The surface covered by this antibody Fv lay mostly along two helices of the P-II family nitrogen regulator from Kiloniella laminariae, where a hydrophobic patch was bordered by polar and charged side chains.

Target sequence: MSDKKQPKLVVIITESVIETTLLTDLEVLGVKGFTISDVRGRGHRGTRAGEWGIDGNIRIEIVCGESLSDQILAFLEQKYYDNYAMITYCSDVSVIRPEKFLG

Starting Fv: VH: QVQLQESGPGLVKPSETLSLTCTVSGGSMSLYLWSWIRQPPGKGLEWIGYINSQGTAYYNPSLRSRVTISVDTSKNQFSLKLSSVTAADTAVYYCARINLLYIGSPGVIDIWGQGTMVTVSS VL: DIQMTQSPSSLSASVGDRVTITCQASQDIERYLNWYQQKPGKAPKLLIYDASKLETGVPSRFSGSGSGTDFTFTISSLQPEDIATYYCQQMYGTEITFGLGTKVDIK

Folding the sequences together gives this model.
């Protein structure tokens, strides 16, 4: 399906220790650009044994089309959500020159 | 269960283009990578390239100038074109699935087709 | 490019012997190495992923170890059905490289 009408912002907040594997997965799924920042925070799952402290987290931001955003979310649920501390959400965004991001 | 089947001509003339299709049955192409791998007679495995369902492809650098991999999700198929072939391109060609869902691993080739022999000869 | 040096190229052993095959990567590939078995006339089959994890249904006599650049594949007690060629394969990043293979025979 075409995702050329509505750019999406996918935000992933997760453990920094998985950065290398996660970025490789995203690249081979078709993600062409992203922004990463180091972040601090505490989530509801921060009480899981040893997995999610305040430090050692990253935030990844991806602007892409709807089809790729759906694939990213489905992939993260299948591979990462049960195995790592992770929050992912998606929102509609307006961007300059949206065709650059819609594939 | 997912199965992969190669199809295409078994004989290709030198300097022409080798063209193969892999048909995927029993599953979706999304969230996987779809790869071509070849094996010359009596020799080892050589990765040719893979493509995702969005059309993004990665190729073996040694073959990149001659290789195009394409995907058609509406037919559940992906294809290989290898141009300007020589006798060195004679091999069994496999299509394969790379599964990204193995924990702690970027990708694992978990399903292979049966392979198809392609001979380059005048 | 990451090169994989697999040794030996071939070996013969008796039923029940311990068999060891090695792969050396030209750079640190962490644990991103898989092992495949290919019986004559057949497509390869995954045995071990992530250097040391057994694929479902693979007999426990197969094992793998290593990280970084040096990896080892072991058959603890060789069986007649293990006659095959074995390949290591890396996917560190987006490119895939196979070792040249090790042909295992029974003497």
């Amino acid at each position: 399906m075409s995702d050329k009408k509505q750019p999406k912002l996918v935000v992933i907040i997760t453990e920094s220790v998985i950065e290398t594997t996660l970025l490789t997965d995203l690249e081979v799924l078709g993600v062409k650009g992203f922004t990463i920042s180091d972040v601090r925070g505490r989530g509801h799952r921060g009480t899981r044994a040893g997995e999610w402290g305040i430090d050692g987290n990253i935030r990844i931001e991806i602007v892409c089309g709807e089809s790729l955003s759906d694939q990213i979310l489905a992939f993260l649920e299948q591979k990462y959500y049960d195995n790592y501390a992770m929050i992912t959400y998606c929102s509609d965004v307006s961007v300059i020159r949206p065709e650059k991001f819609l594939g | 269960q997912v199965q992969l089947q190669e199809s295409g001509p078994g004989l290709v003339k030198p300097s022409e283009t080798l063209s193969l299709t892999c048909t995927v049955s029993g599953g979706s192409m999304s969230l996987y990578l779809w790869s071509w791998i070849r094996q010359p007679p009596g020799k080892g495995l050589e990765w040719i390239g893979y493509i995702n369902s969005q059309g993004t492809a990665y190729y073996n650098p040694s073959l990149r100038s001659r290789v195009t991999i394409s995907v058609d999700t509406s037919k559940n198929q992906f294809s290989l074109k290898l141009s300007s072939v020589t006798a060195a391109d004679t091999a069994v060609y496999y299509c394969a699935r790379i599964n990204l869902l193995y924990i702690g691993s970027p990708g694992v080739i978990d399903i292979w087709g049966q392979g198809t022999m392609v001979t380059v000869s005048s | 490019d990451i090169q994989m040096t697999q040794s030996p190229s071939s070996l013969s052993a008796s039923v029940g012997d311990r068999v060891t095959i090695t792969c050396q990567a030209s750079q640190d590939i962490e644990r991103y190495l898989n092992w495949y078995q290919q019986k004559p006339g057949k497509a390869p089959k995954l045995l071990i992923y992530d250097a040391s994890k057994l694929e479902t249904g693979v007999p426990s006599r197969f094992s793998g170890s290593g990280s970084g650049t040096d990896f080892t594949f072991t058959i603890s007690s060789l069986q007649p059905e293990d006659i095959a060629t074995y390949y290591c394969q890396q996917m560190y990043g987006t490119e895939i490289t196979f070792g040249l293979g090790t042909k295992v025979d029974i003497k």

All structures and binding outcomes here were computed, and none was checked by experiment. H: and L: mark the antibody's heavy and light chains, target residues have no prefix, and numbering runs sequentially along each chain.

Initially, H:Leu33, H:Tyr50 and H:Leu100 gathered around Val28, while H:Leu31, H:Leu100 and H:Leu101 covered Phe75. CDR-H2 supplied hydrogen bonds to both helices, and the CDR-H3 backbone engaged Lys79. Each step was compared with the reference, the best design up to that point.

Step 1 swapped H:asparagine 52 to isoleucine, H:tyrosine 102 to aspartate and L:tyrosine 32 to phenylalanine. The asparagine had hydrogen-bonded to the backbone of Val28 and Leu29, H:Tyr102 had grazed Lys79, and L:Tyr32 had hydrogen-bonded to Thr21. Predicted affinity was far lower, and no reliable pose emerged. Losing the asparagine's bonds was one plausible cause.

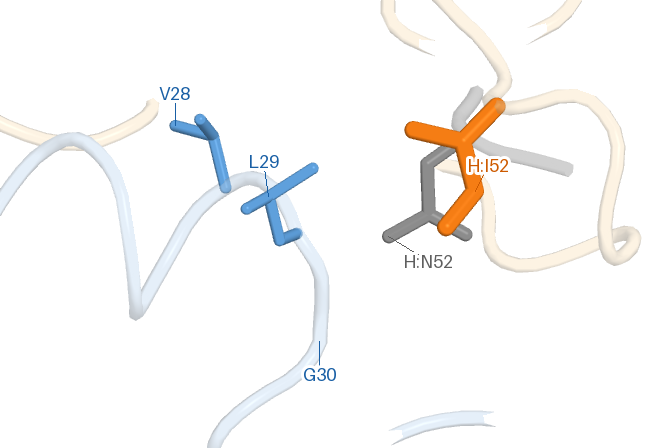
H:asparagine 52 to isoleucine beside Val28, Leu29 and Gly30, with the old side chain gray, the new one orange and target residues blue. The close-ups each come from a single predicted structure, whose polar contacts are dashed; a bond that most other predictions lack is treated as absent in the text.

Step 2 changed H:leucine 31 to arginine, H:glycine 104 to phenylalanine and H:serine 105 to threonine. The leucine had rested on Gln71, Ala74 and Phe75, the glycine had skimmed Tyr84, and the serine's backbone had bonded to Lys79. This was a much poorer predicted binder and could not be placed with confidence. A charge on the hydrophobic patch, or a ring replacing glycine, may have been hard to accommodate.

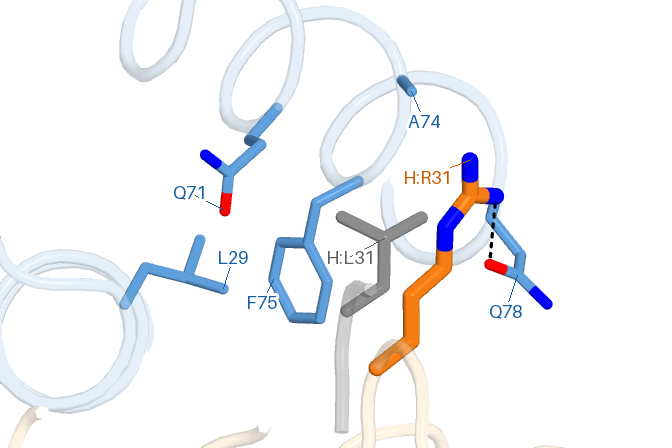
H:leucine 31 to arginine near Gln71, Ala74 and Phe75.

Step 3 took H:leucine 33 to isoleucine, against Val28, and H:tyrosine 58 to leucine, where the tyrosine had bonded to the Glu27 backbone. The pair was predicted to be harmless but was not kept. Isoleucine still met Val28, while H:Leu58 made no lasting contact, suggesting that the tyrosine's bond was dispensable.

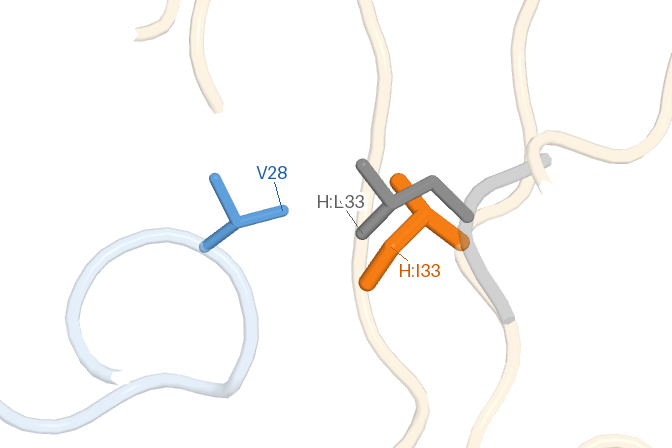
H:leucine 33 to isoleucine beside Val28.

Step 4 revisited that Glu27 contact with H:tyrosine 58 to arginine, adding H:proline 106 to aspartate at the fringe of Thr24, Asp25 and Lys79. Predicted affinity was lower. Arginine formed a salt bridge with Glu27, but the aspartate, lying against Thr21 and Thr24, came close to Asp25. Repulsion between the acids may have outweighed the bridge.

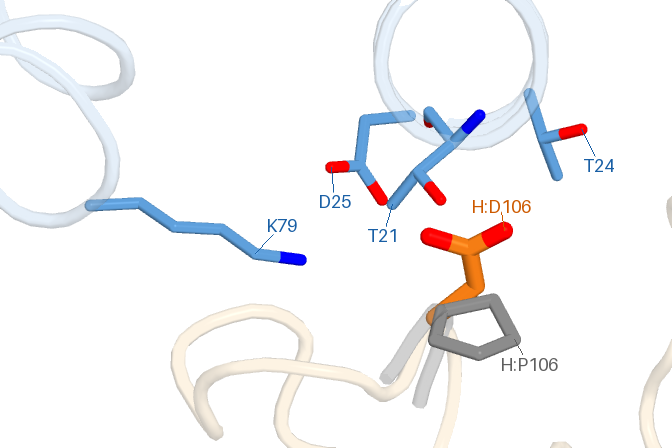
H:proline 106 to aspartate among Thr21, Thr24, Asp25 and Lys79.

Step 5 paired H:serine 53 to asparagine with H:leucine 101 to lysine. The serine had bonded to Gln71, and the leucine had leaned on Phe75 and Gln78. Predicted affinity was essentially unchanged, so the reference stood. Asparagine preserved the Gln71 bond, and lysine bonded to Gln78, perhaps compensating for lost packing.

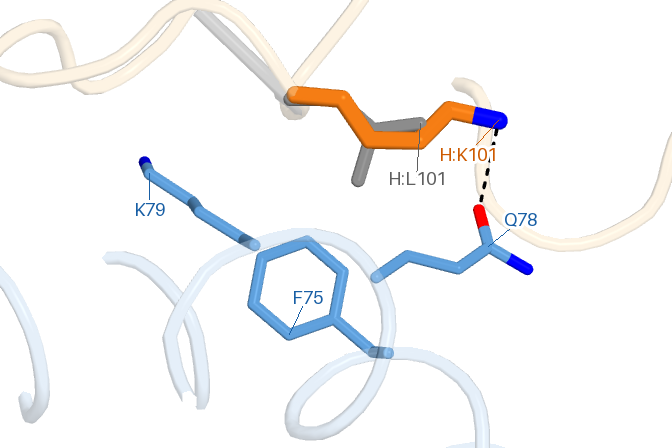
H:leucine 101 to lysine near Phe75, Gln78 and Lys79.

Step 6 introduced H:serine 30 to tryptophan, H:leucine 33 to tyrosine and H:leucine 101 to tryptophan. The serine had brushed Gln71, H:Leu33 had met Val28, and H:Leu101 had covered Phe75 and Gln78. The combination was predicted to be very harmful. No trustworthy pose remained, so crowding by the large rings was only a guess.

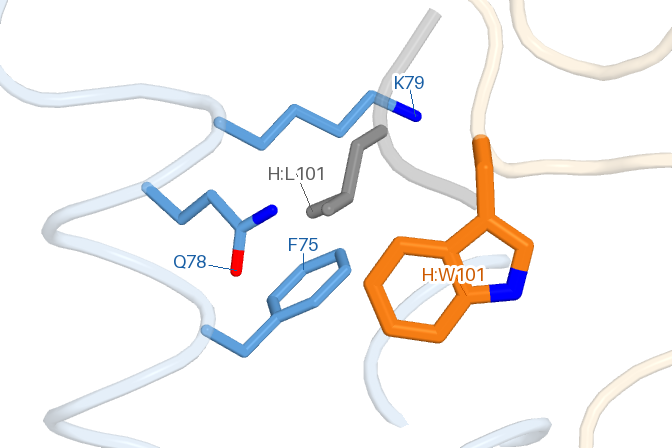
H:leucine 101 to tryptophan near Phe75, Gln78 and Lys79.

Step 7 combined H:serine 53 to aspartate, H:tyrosine 58 to phenylalanine and H:glycine 104 to alanine, whose respective partners had been Gln71, Glu27 and, faintly, Tyr84. Predicted affinity stayed about level, and the reference was retained. Phenylalanine settled on Glu27 and Val28, possibly offsetting the loss of CDR-H2 hydrogen bonds to Glu27, Ser67 and Gln71.

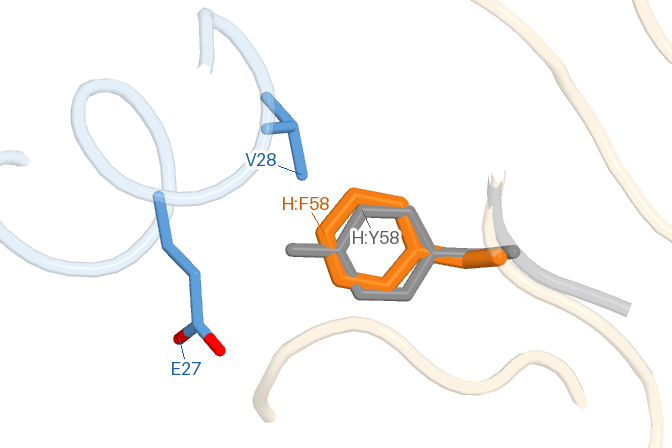
H:tyrosine 58 to phenylalanine beside Glu27 and Val28.

Step 8 altered CDR-H3 with H:leucine 100 to isoleucine and H:proline 106 to glycine. The leucine had sat on Val28, Leu29 and Phe75, while the proline had only skirted Thr24, Asp25 and Lys79. This was a better predicted binder and became the reference. Isoleucine kept the same partners, including a backbone bond to Lys79, and glycine scarcely reached the target. The contacts did not explain the gain.

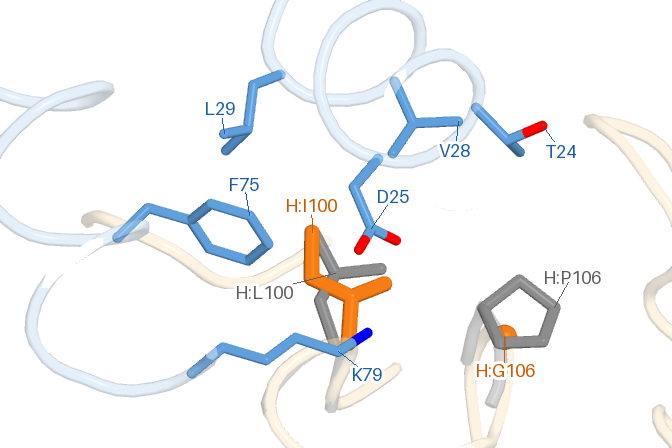
H:leucine 100 to isoleucine and H:proline 106 to glycine, with Thr24, Val28, Leu29, Phe75 and Lys79.

Step 9 tried H:threonine 56 to tyrosine, H:glycine 106 to serine and L:threonine 94 to serine. H:Thr56 had lightly touched Gly30 and Lys32, the glycine had grazed Lys79, and L:Thr94 had pressed against Glu27 and Val28. Together the swaps were predicted to be harmful. Tyrosine packed against Gly30 and Lys32, but both serines made only marginal contact. Losing the L:Thr94 methyl group beside Val28 may have contributed.

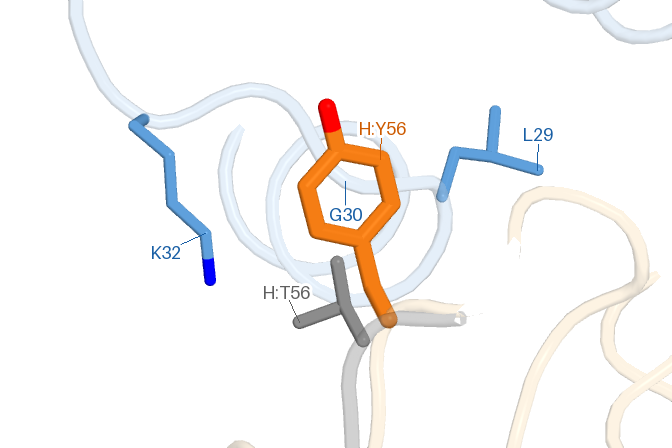
H:threonine 56 to tyrosine near Leu29, Gly30 and Lys32.

Step 10 brought H:asparagine 52 to isoleucine together with H:leucine 101 to tyrosine and H:isoleucine 103 to tyrosine. The asparagine had held the Val28 and Leu29 backbone, the leucine had covered Phe75 and Gln78, and H:Ile103 had met Lys79 and Asn83. Predicted affinity came out lower. The pose shifted, taking H:Ile52 to Glu27, H:Tyr101 to Leu29 and Phe75, and H:Tyr103 to Asp82 and Asn83, while H:Leu31 left its original partners. Isoleucine's side chain cannot hydrogen-bond, so an anchor may have been lost.

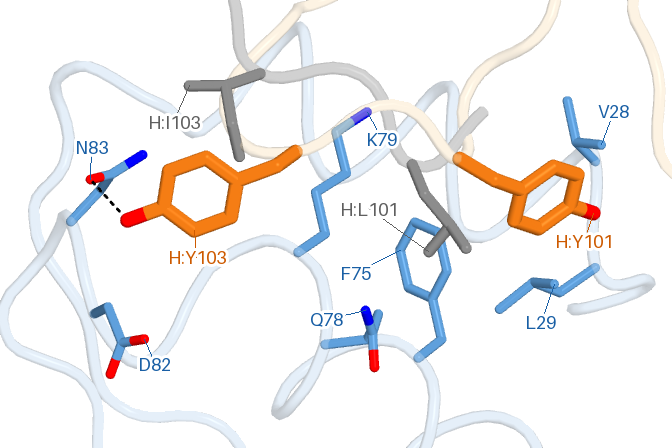
H:isoleucine 103 to tyrosine and H:leucine 101 to tyrosine, with Leu29, Phe75, Asp82 and Asn83.

Step 11 changed H:serine 30 to threonine, H:serine 105 to threonine and H:glycine 106 to proline. The old contacts were all faint: the first with Gln71, the second with Thr21 and Lys79, the third with Lys79. The set was predicted to be harmless, though it was not adopted. Proline met Thr24 and the H:Thr105 backbone bonded to Lys79, but H:Ile100 lost Leu29, perhaps an even trade.

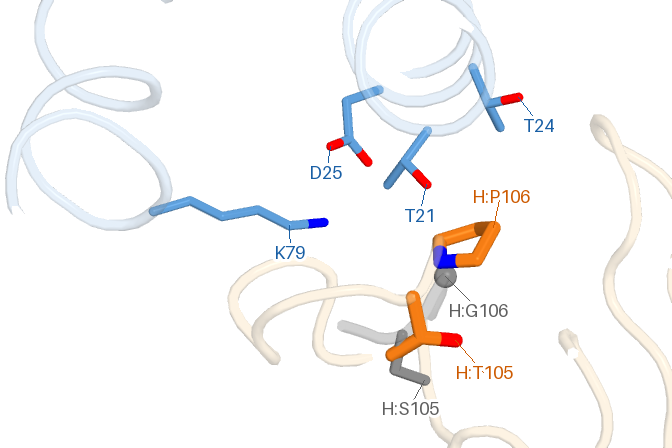
H:glycine 106 to proline and H:serine 105 to threonine, with Thr21, Thr24, Asp25 and Lys79.

Step 12 swapped H:leucine 101 to isoleucine over Phe75 and Gln78, plus H:tyrosine 102 to tryptophan and L:glycine 93 to alanine, which had brushed Lys79 and Thr24 respectively. A poorer predicted binder resulted. The light contacts persisted, but H:Ile101 lost Phe75 without gaining the hydrogen bond that lysine had made, a likely source of the cost.

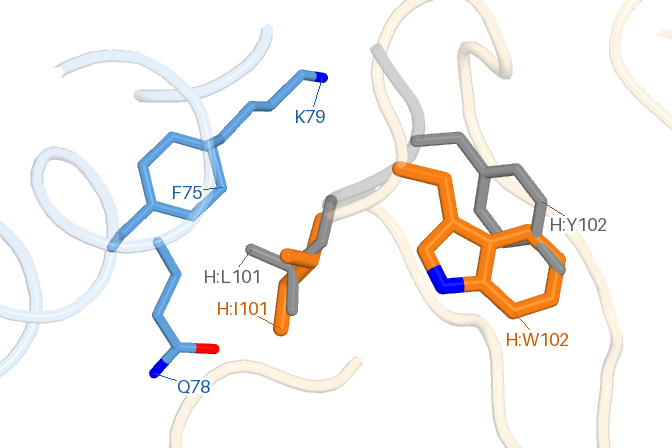
H:leucine 101 to isoleucine and H:tyrosine 102 to tryptophan, with Phe75, Gln78 and Lys79.

Step 13 joined H:tyrosine 58 to asparagine with L:glycine 93 to asparagine. The tyrosine had engaged Val28 and the Glu27 backbone, and the glycine had skimmed Thr24. Predicted affinity was lower. H:Asn58 had no stable partner, and L:Asn93 stayed peripheral. Since leucine at H:58 had lost contact harmlessly, the cause may have been polarity there or the removal of the light-chain glycine.

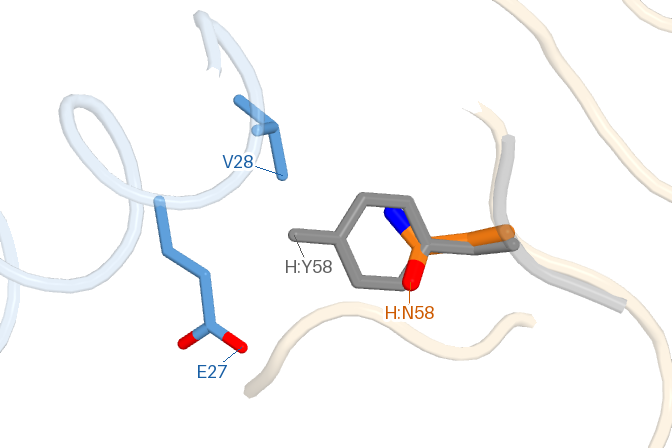
H:tyrosine 58 to asparagine beside Glu27 and Val28.

Step 14 made H:leucine 33 to valine at Val28, H:leucine 101 to phenylalanine at Phe75 and Gln78, and L:threonine 94 to valine at Glu27 and Val28. This trio was predicted to be harmful. Phenylalanine retained its partners, but neither valine packed against Val28, and H:Leu31 lost Phe75. Thinner coverage across the hydrophobic patch was a plausible explanation.

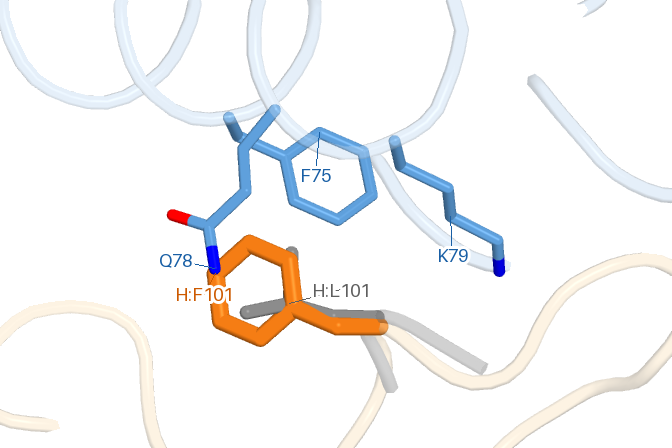
H:leucine 101 to phenylalanine near Phe75, Gln78 and Lys79.

Step 15 tested H:serine 30 to isoleucine, H:serine 105 to threonine and L:tyrosine 32 to glycine. H:Ser30 had grazed Gln71, H:Ser105 had skirted Thr21 and Lys79, and the tyrosine had hydrogen-bonded to Thr21. Predicted affinity was higher, and all three swaps entered the reference. Isoleucine now rested on Gln71 and the H:Gly104 backbone bonded to Lys79, while threonine only brushed Thr21. The new contacts may have more than repaid the tyrosine's lost bond.

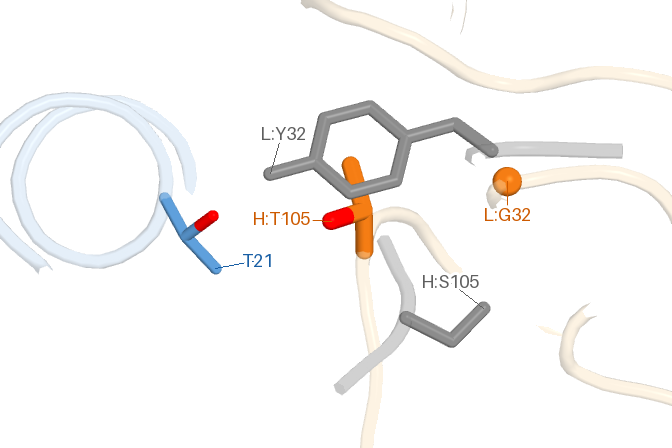
H:serine 105 to threonine and L:tyrosine 32 to glycine beside Thr21.

Step 16 took H:leucine 33 to alanine, H:threonine 105 to serine and H:glycine 106 to lysine. The leucine had lain against Val28, the threonine had just reached Thr21, and the glycine had lacked a steady partner. The result was a better predicted binder and replaced the reference. Lysine lay along Thr21 and Thr24, and the H:Ser105 backbone took over the Lys79 bond from H:Gly104, although alanine hardly reached Val28. Lysine's reach, and its positive charge by an acidic helix, may have helped, but no swap was tested alone.

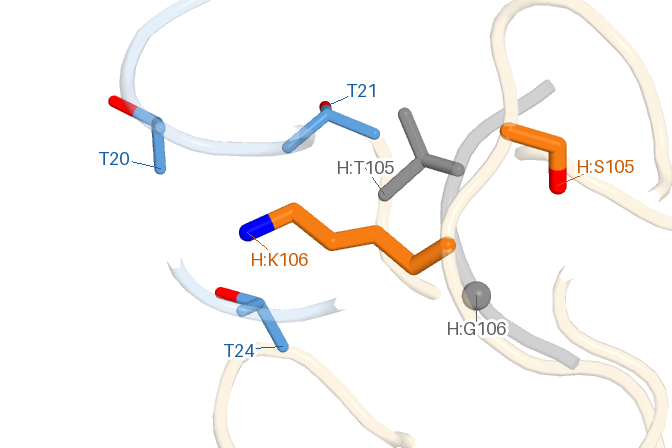
H:threonine 105 to serine and H:glycine 106 to lysine, with Thr20, Thr21 and Thr24.

That design was the best overall, with a confidently modelled interface and far higher predicted affinity than the start. Its net swaps were H:serine 30 to isoleucine, H:leucine 33 to alanine, H:leucine 100 to isoleucine, H:proline 106 to lysine and L:tyrosine 32 to glycine.

Final Fv: VH: QVQLQESGPGLVKPSETLSLTCTVSGGSMILYAWSWIRQPPGKGLEWIGYINSQGTAYYNPSLRSRVTISVDTSKNQFSLKLSSVTAADTAVYYCARINILYIGSKGVIDIWGQGTMVTVSS VL: DIQMTQSPSSLSASVGDRVTITCQASQDIERGLNWYQQKPGKAPKLLIYDASKLETGVPSRFSGSGSGTDFTFTISSLQPEDIATYYCQQMYGTEITFGLGTKVDIK

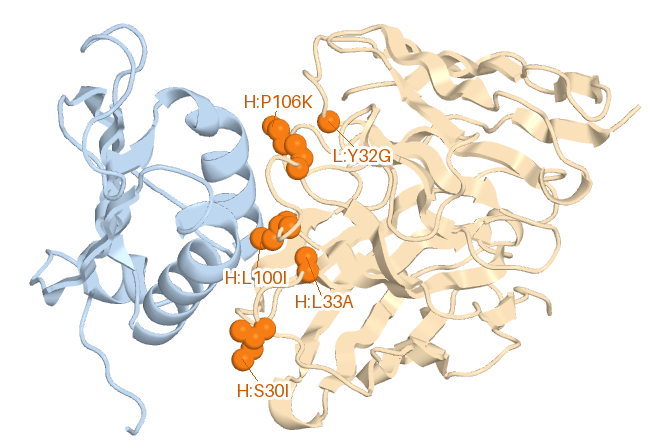
The whole final complex, with the target pale blue, the binder pale orange and side chains differing from the start as orange spheres.

The predictions favored aliphatic side chains at H:31, H:100 and H:101 over the patch of Val28, Leu29 and Phe75, with H:Tyr50 against Val28. Around that core they favored hydrogen bonds from H:Asn52 to the target backbone, from polar residues at H:53 and H:54 to Gln71 and Ser67, and from the CDR-H3 backbone to Lys79. At the rim, isoleucine at H:30 and lysine at H:106 accompanied gains, and H:58 accepted tyrosine, phenylalanine or leucine. Because swaps came in groups, the warnings were tentative, but the predictions argued against replacing H:Asn52, L:Gly93 or L:Thr94, putting an acid near Asp25 or arginine at H:31, and adding aromatic bulk at H:33 or H:101.